Designing a minibinder for a Tribonema minus dehydrogenase

A histidine on a surface loop, offering a binder both its ring and its backbone, marked this site on the short-chain dehydrogenase/reductase SDR from Tribonema minus. Every structure and binding effect described here came from computation, and none was measured in an experiment.

The target sequence was: MGRFTGRVCVVTGGSSGIGLATAEQLAREGGKVVLAARGKERLEKAVDGIKASGGEAFGVVADASKEDDNKRLVDAVLDKYHRLDVSFINAGIHRAAKAVDVTDEMLDELLAANVKSVALGLKYQLPAIAKSGGGGAIVINSSIAGSNVKTRKEFVGNGPYAATKAAADMLMRHAAVEASKQGTQINSIAPGVVKTNLLDLPDDAYEEFGKGANVMHRTGRPEEIAHFLLSDDASFVMGTVLTADGGHALKA

The starting binder, with 64 residues and three helices, was: MDDEDIMETLQQFLDLLFTFDLSPDTLRAILARLEELKKQADPGDKAAMDQIHTTREIVEEQMR

Modelled complex:
């Protein structure tokens, strides 16, 4: 199924996890995918994997928190493919500290990776999409943490991270209003727990996550997260934070 | 594993720890994995070492 045939797609944080799985799915559905990531070797491996599966991919080594890197990424996309149609703004980090323990350095890292990178991605990618004739879509990777506070002591320390995701979602909402005249859809995805290979935990731990995680009694797969909102199937979805968590937020 | 893989793994552990009420067996598995990551990390990489320490403390708090 070629839902992205003829579309040029950018994925930041595209060399692993949800970003890589999204890039692979976009390529499988006919997209020409530009992956951006900090690590050259992982990026090259990701690009090679997509090509080996018959997809089209191109890598740009970039730090999404740096303004010059965002400009260079868009320039590289336009130089290679002469358009930009969809983007998954997925680069980000997670750090934890209680409110009284957060350091200046940790705040700077979280704000740069999770807020500044979103603002810069929007700044450089929206005009590129407009130059390509408009339409298209941007999805920002958010988190259910950005709109929910868990009160049990086991969940203490997530405040600084959660705040950056709420900030990113507000940037998303305002950009959606501004982008409406060019016809570009902008939304956030808020995933629940998604199974990846990086955890390297025993299988019964993953089974435990599924049984306890949500009303669907399983972890999400990375390919279930972003591509719907990037597609024309979501053509009337605008300015929303879509929860993709198997119903986790419904469980008390 | 390279330093990027280590940091991403640690970030995913935080996502789990702040999403679920994890069993002691799963918490112990995460602790074992943290010890492996500590041996693989560059001892001079302050960011990785600090995040390993923080993640370990969160796991230990949840085990109490």
């Amino acid at each position: 199924m070629g839902r992205f045939t003829g579309r040029v797609c950018v994925v930041t944080g595209g060399s692993s996890g949800i970003g890589l799985a999204t890039a692979e799915q976009l390529a499988r559905e006919g997209g020409k995918v530009v992956l951006a990531a900090r690590g050259k070797e992982r990026l090259e491996k990701a690009v090679d994997g997509i090509k080996a599966s018959g997809g089209e991919a191109f890598g740009v080594v970039a730090d999404a928190s740096k303004e010059d890197d965002n400009k260079r990424l868009v320039d590289a996309v336009l130089d290679k493919y002469h358009r930009l149609d969809v983007s998954f703004i997925n680069a980000g980090i997670h750090r934890a500290a209680k409110a009284v323990d957060v350091t200046d350095e940790m705040l700077d890292e979280l704000l740069a990776a999770n807020v500044k990178s979103v603002a810069l991605g929007l700044k450089y990618q929206l005009p590129a999409i407009a130059k390509s004739g408009g339409g298209g879509a941007i999805v920002i990777n958010s988190s259910i943490a950005g709109s929910n506070v868990k009160t049990r002591k086991e969940f203490v320390g997530n405040g600084p991270y959660a705040a950056t995701k709420a900030a990113a979602d507000m940037l998303m909402r305002h950009a959606a209003v501004e982008a409406s005249k060019q016809g570009t859809q902008i939304n956030s995805i808020a995933p629940g727990v998604v199974k990846t290979n990086l955890l390297d935990l025993p299988d019964d731990a993953y089974e435990e996550f599924g049984k306890g995680a949500n009303v669907m009694h399983r972890t999400g797969r990375p390919e279930e997260i972003a591509h719907f909102l990037l597609s024309d199937d979501a053509s009337f979805v605008m300015g929303t934070v879509l929860t993709a968590d198997g119903g986790h937020a419904l469980k008390a | 594993m390279d330093d990027e893989d280590i940091m991403e793994t640690l970030q995913q552990f935080l996502d789990l720890l702040f999403t679920f009420d994890l069993s002691p067996d799963t918490l112990r598995a995460i602790l074992a994995r943290l010890e492996e990551l500590k041996k693989q990390a560059d001892p001079g990489d302050k960011a990785a070492m600090d995040q390993i320490h923080t993640t370990r403390e969160i796991v230990e708090e949840q085990m109490r």

Each round altered the working design, meaning the best binder up to that point, and its mutations were kept only if the prediction improved.

Round 1 changed methionine 63 to leucine and arginine 64 to alanine, and predicted binding was essentially unchanged. At this end of the binder, neither residue at position 63 held a steady contact, and Arg64 had only grazed the target's Lys153.

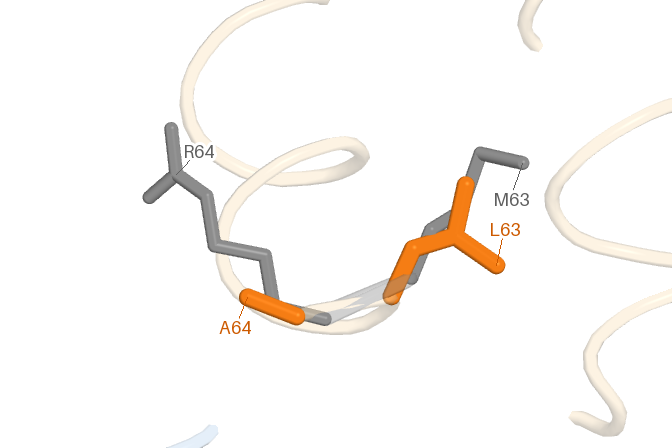
Methionine 63 to leucine and arginine 64 to alanine, with old side chains gray and new ones orange; target residues, blue in the close-ups, were too distant to draw here. Here and below, any dashes link polar atoms that lie close in one sampled model; only those that persist from model to model count as bonds in the text.

Round 2, glutamate 4 to aspartate with glutamine 11 to serine, also left predicted binding about level. In helix 1, position 4 traded a salt bridge with the target's Arg42 for one with Arg38. Ser11 lost the packing against target Ile93 but kept hydrogen bonds to the His94 backbone and Arg95, so a small polar residue seemed sufficient.

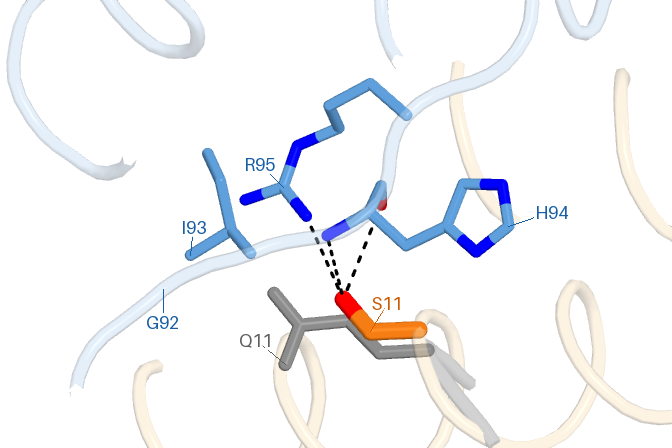
Glutamine 11 to serine, beside target Ile93, His94 and Arg95.

Round 3 combined aspartate 5 to glutamate, phenylalanine 18 to glutamate and arginine 33 to serine, with little predicted effect on binding. Salt bridges to the target's Arg42 and Asp200 disappeared. Phe18 had covered target Ala96 and the loop from Phe155 to Asn158, whereas Glu18 held only Asn158, adding a hydrogen bond. The contacts did not explain why these losses cost so little.

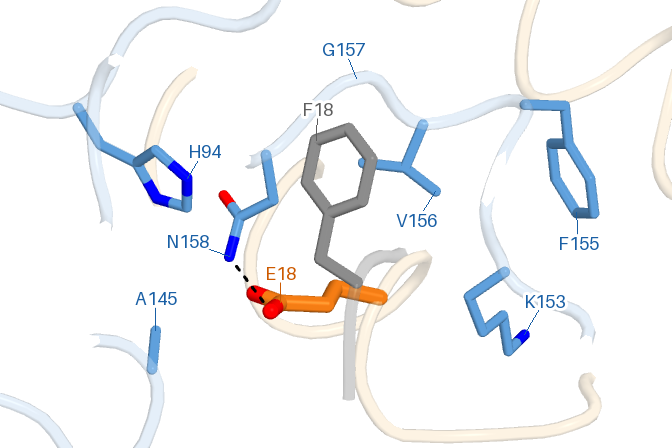
Phenylalanine 18 to glutamate, beside target Phe155, Val156 and Asn158.

In round 4, glutamine 11 to leucine and serine 23 to glutamine were predicted to impair binding. The variant could not be placed reliably on the target. Leucine's side chain cannot make hydrogen bonds as Gln11 did, and Ser23 had bonded to the target's Glu208, so either mutation could have been responsible.

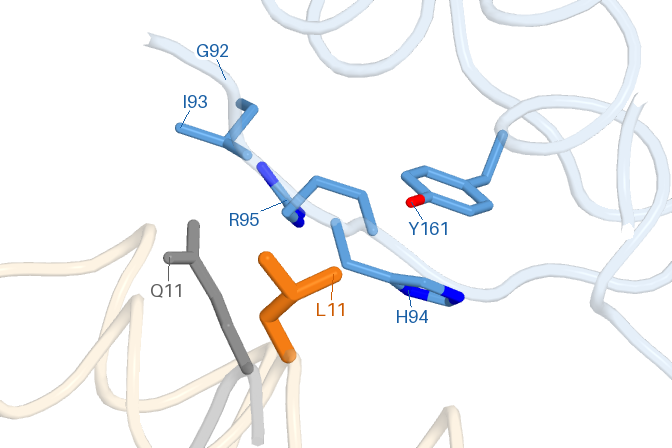
Glutamine 11 to leucine, beside target Ile93, His94 and Arg95.

Round 5 changed aspartate 2 to serine, glutamine 11 to serine and aspartate 15 to serine, and predicted binding held steady. Asp2 had merely brushed the target's Arg42. Ser15 gave up a hydrogen bond to target His94, but Ser11 still bonded to that histidine's backbone. The starting binder remained the working design.

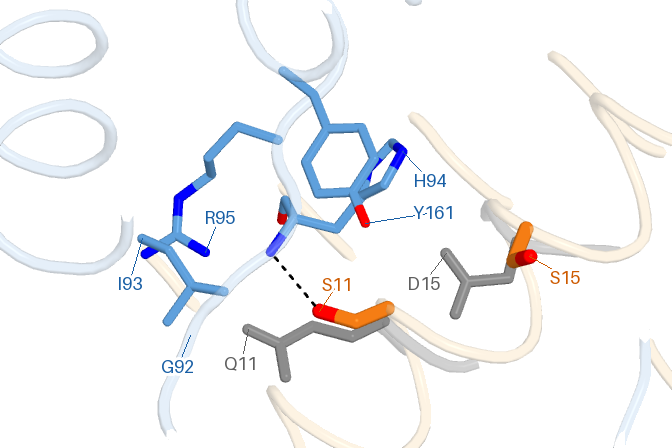
Glutamine 11 to serine and aspartate 15 to serine, near target His94, Arg95 and Tyr161.

Round 6 paired phenylalanine 20 to proline with alanine 47 to arginine and was predicted to improve binding. In the loop after helix 1, Phe20 had rested on the target's Val193, Phe209 and Ala213, while Pro20 lay against Arg152, Glu154, Phe155 and Gly212. In helix 3, Arg47 reached target Glu109, where alanine had made no lasting contact, though it also approached the positive Arg38. A stiffer loop or the added reach may have helped, and both mutations entered the working design.

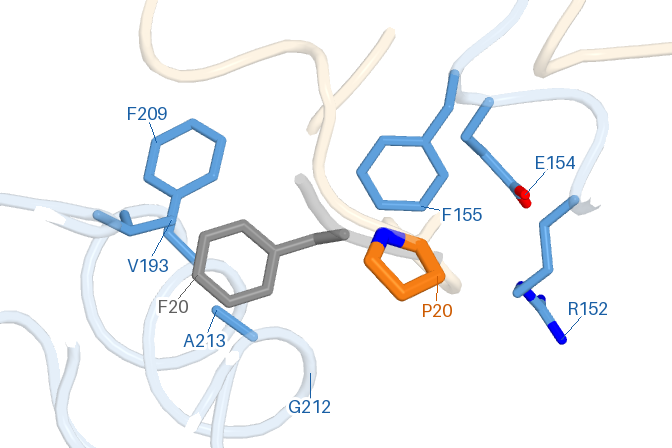
Phenylalanine 20 to proline, among target Arg152, Phe155, Val193 and Phe209.

Round 7 introduced methionine 1 to tryptophan, phenylalanine 13 to glutamate and threonine 26 to histidine, which were predicted to impair binding severely. No dependable pose emerged. Phe13 had leaned on the target's Leu199, and Thr26 had bonded to its Glu208. Placing a charge against leucine was a plausible cause, though it was not tested alone.

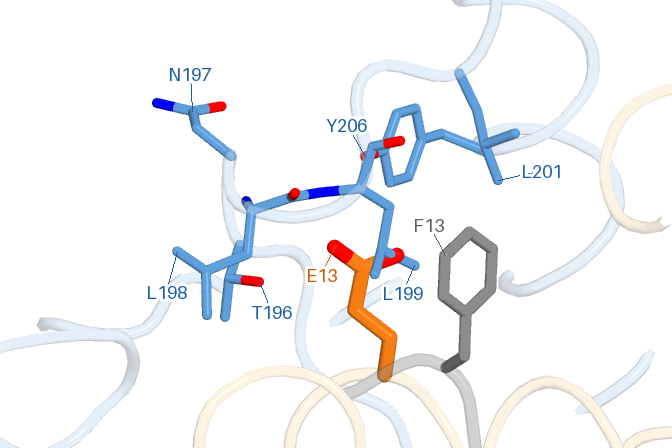
Phenylalanine 13 to glutamate, laid onto the earlier design's pose near target Leu198, Leu199 and Leu201.

With glutamate 4 to leucine and glutamate 8 to arginine, round 8 was predicted to impair binding. In the working design, these glutamates formed salt bridges with the target's Arg38 and Arg42, respectively. Leu4 offered only packing, and Arg8 set a positive charge beside target Arg42, suggesting that this basic patch preferred acidic partners.

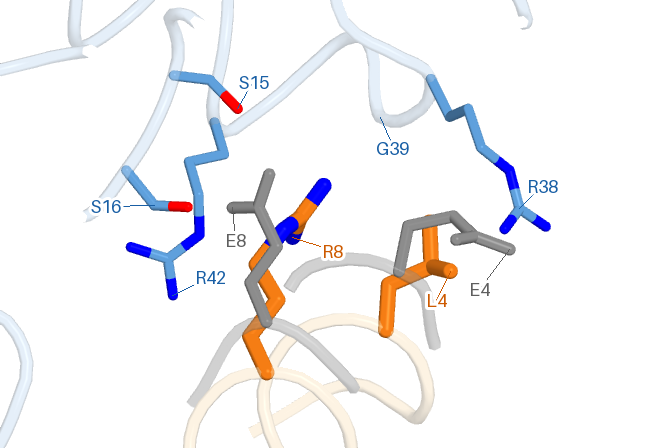
Glutamate 4 to leucine and glutamate 8 to arginine, near target Ser16, Arg38 and Arg42.

Round 9 changed threonine 19 to glutamate and threonine 26 to methionine, and the prediction was impaired binding. The binder shifted, with position 19 moving from the target's Phe209 to Gly192 and Val193. Position 26 left target Ala205 and Glu208 for Leu199, Leu201, Tyr206 and Phe209. Methionine suits such oily surroundings, whereas a carboxylate against valine may have been costly.

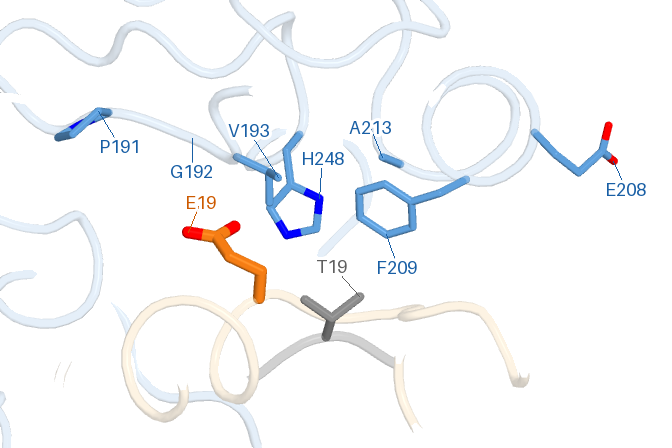
Threonine 19 to glutamate, beside target Gly192, Val193 and Phe209.

Round 10, aspartate 5 to glutamate with threonine 19 to glycine, was predicted to impair binding. Glu5 touched the target's Arg42 without the former salt bridge, and Gly19 lost the packing against target Phe209, only skimming Phe155 and His248. Since Glu5 had been tolerated in round 3, the lost bridge alone was an incomplete explanation.

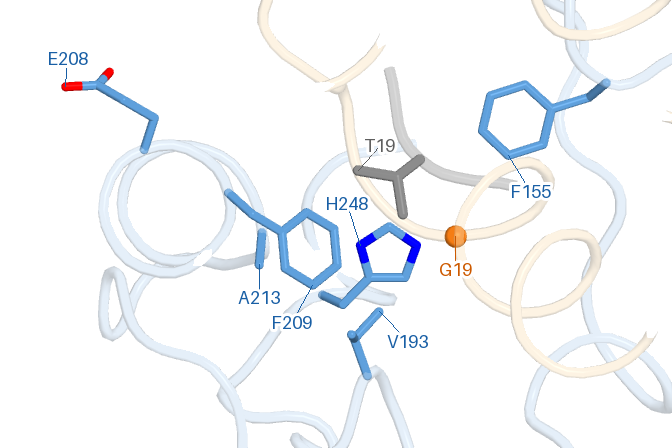
Threonine 19 to glycine, near target Phe155, Phe209 and His248.

Round 11 brought aspartate 5 to glutamine, arginine 47 to tryptophan and glutamine 51 to phenylalanine, together predicted to impair binding greatly. Gln5 could not form the salt bridge to the target's Arg42, and Phe51 lost hydrogen bonds to its His94 backbone and Arg95. Trp47 bonded to target Glu109 but lacked a complementary charge. Both new rings pressed against target Arg95, possibly crowding it.

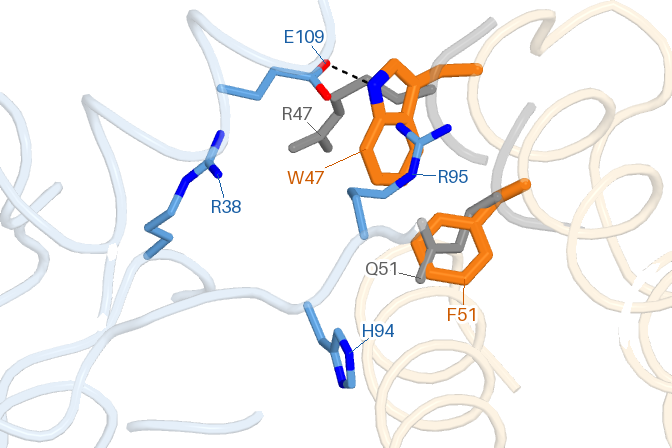
Arginine 47 to tryptophan and glutamine 51 to phenylalanine, around target His94, Arg95 and Glu109.

In round 12, threonine 54 to tyrosine and arginine 64 to glutamate impaired predicted binding. Tyr54 kept contact with the target's Ala96 and added Ala97 and a hydrogen bond to the Val156 backbone. Glu64 lost a backbone hydrogen bond to target Lys153, and the binder's Pro20 slipped off target Phe155. The gains apparently did not cover the losses.

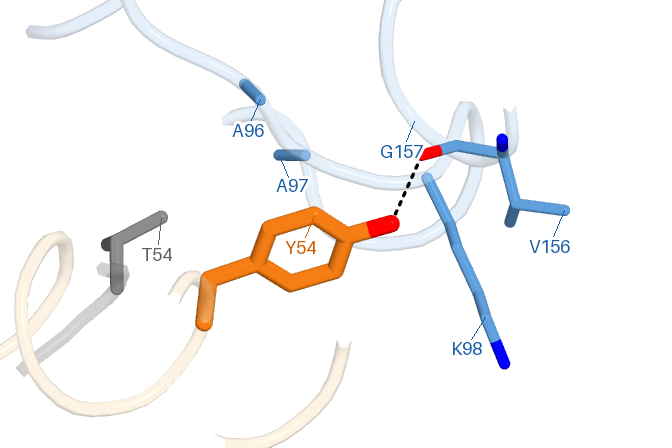
Threonine 54 to tyrosine, beside target Ala96, Ala97 and Val156.

Round 13 combined glutamine 11 to serine, threonine 19 to glycine and threonine 26 to methionine, and was predicted to improve binding. The binder settled into a shifted pose. Ser11 kept the bond to the target's His94 backbone, while Gly19 left target Phe209 and bonded through its own backbone to target Lys150. Met26 again exchanged target Ala205 and Glu208 for Leu199, Leu201, Tyr206 and Phe209.

All three joined the working design. Gly19 and Met26 had each appeared in a poorer variant, so their value seemed to depend on context. Perhaps a flexible glycine let the loop accommodate the pose that methionine favored.

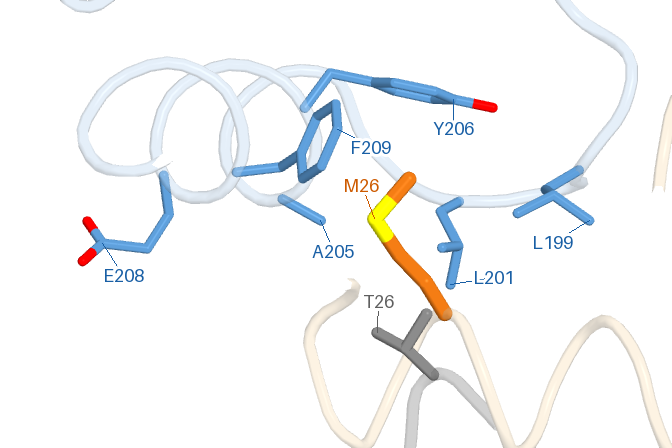
Threonine 26 to methionine, among target Leu199, Leu201, Tyr206 and Phe209.

Round 14 changed aspartate 5 to tyrosine and glutamate 61 to tryptophan, a pair predicted to impair binding. The rings lay against the target's Arg42 and Glu154, but salt bridges to its Arg42 and Lys153 were gone. Aromatic bulk seemed a poor substitute for charge pairing here.

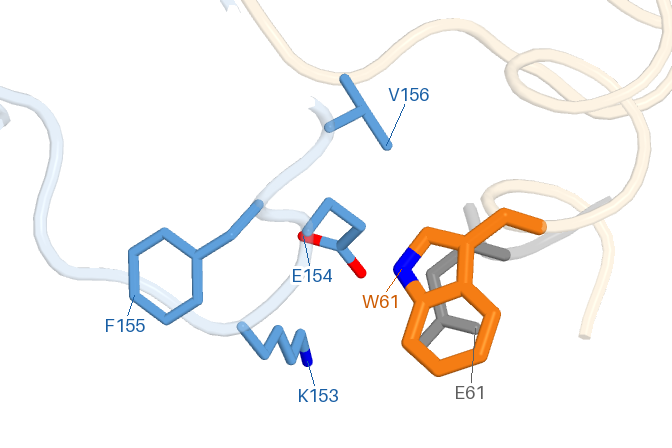
Glutamate 61 to tryptophan, beside target Lys153 and Glu154.

In round 15, alanine 29 to arginine and glutamine 51 to leucine were predicted to improve binding, and both were kept. Ala29, in helix 2, had touched the target's Leu199 and Leu201. Arg29 stayed against the latter and donated hydrogen bonds to the target backbone at Leu199 and Asp200. Leu51 lost a bond to the target's His94 backbone but remained against Arg95. The arginine's new bonds offered a likely reason, although neither mutation was tried alone.

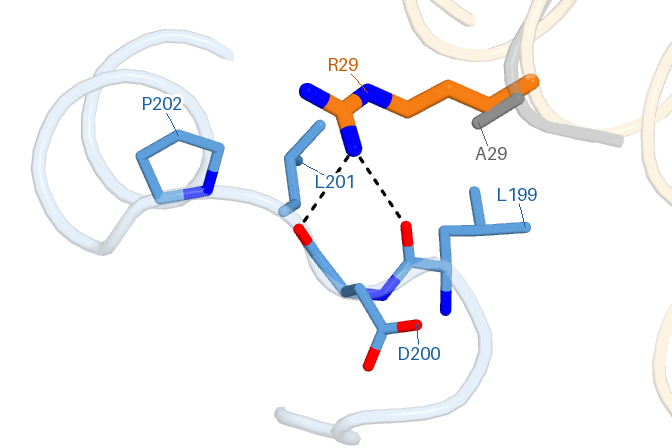
Alanine 29 to arginine, beside target Leu199, Asp200 and Leu201.

This working design was the best overall and was predicted to bind far better than the start, with a confidently modelled interface. It carried Ser11, Gly19, Pro20, Met26, Arg29, Arg47 and Leu51.

Its sequence was: MDDEDIMETLSQFLDLLFGPDLSPDMLRRILARLEELKKQADPGDKRAMDLIHTTREIVEEQMR

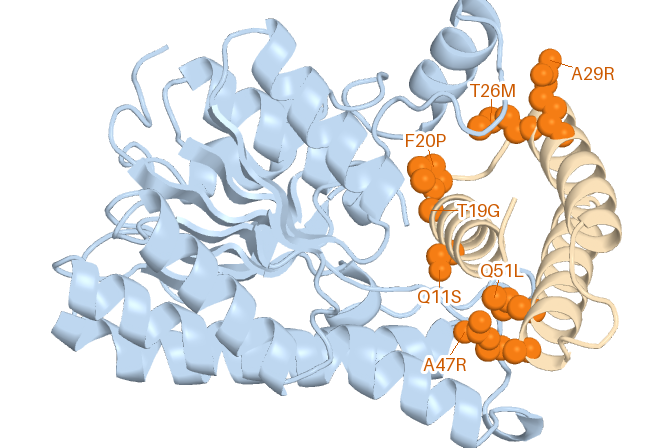
The whole final complex, with the target pale blue, the binder pale orange and side chains that differ from the start as orange spheres.

Taken together, the predictions favored nonpolar side chains at binder positions 13, 16, 22, 26 and 30, covering the target's patch of Leu198, Leu199, Leu201 and Phe209, with Arg29 bonding to the adjoining backbone. Around target His94, Arg95 and Ala96, they favored a hydrogen-bonding residue at position 11, supported by the binder's Leu14, Phe18 and Leu51, though position 18 tolerated glutamate in one combination. Alongside Met26, they favored a Gly19 and Pro20 loop, whose proline ended against target Val193, Phe209, Ala213 and His248.

At the edges, the predictions favored complementary charges: acids at binder positions 4, 5 and 61 for the target's Arg38, Arg42 and Lys153, and arginine at 47 for its Glu109. They disfavored combinations that put glutamate at binder position 13 or 19, arginine at 8, leucine at 11, or large aromatic rings in place of polar interface residues. Because every round changed several residues, these preferences applied most firmly to the combinations tried.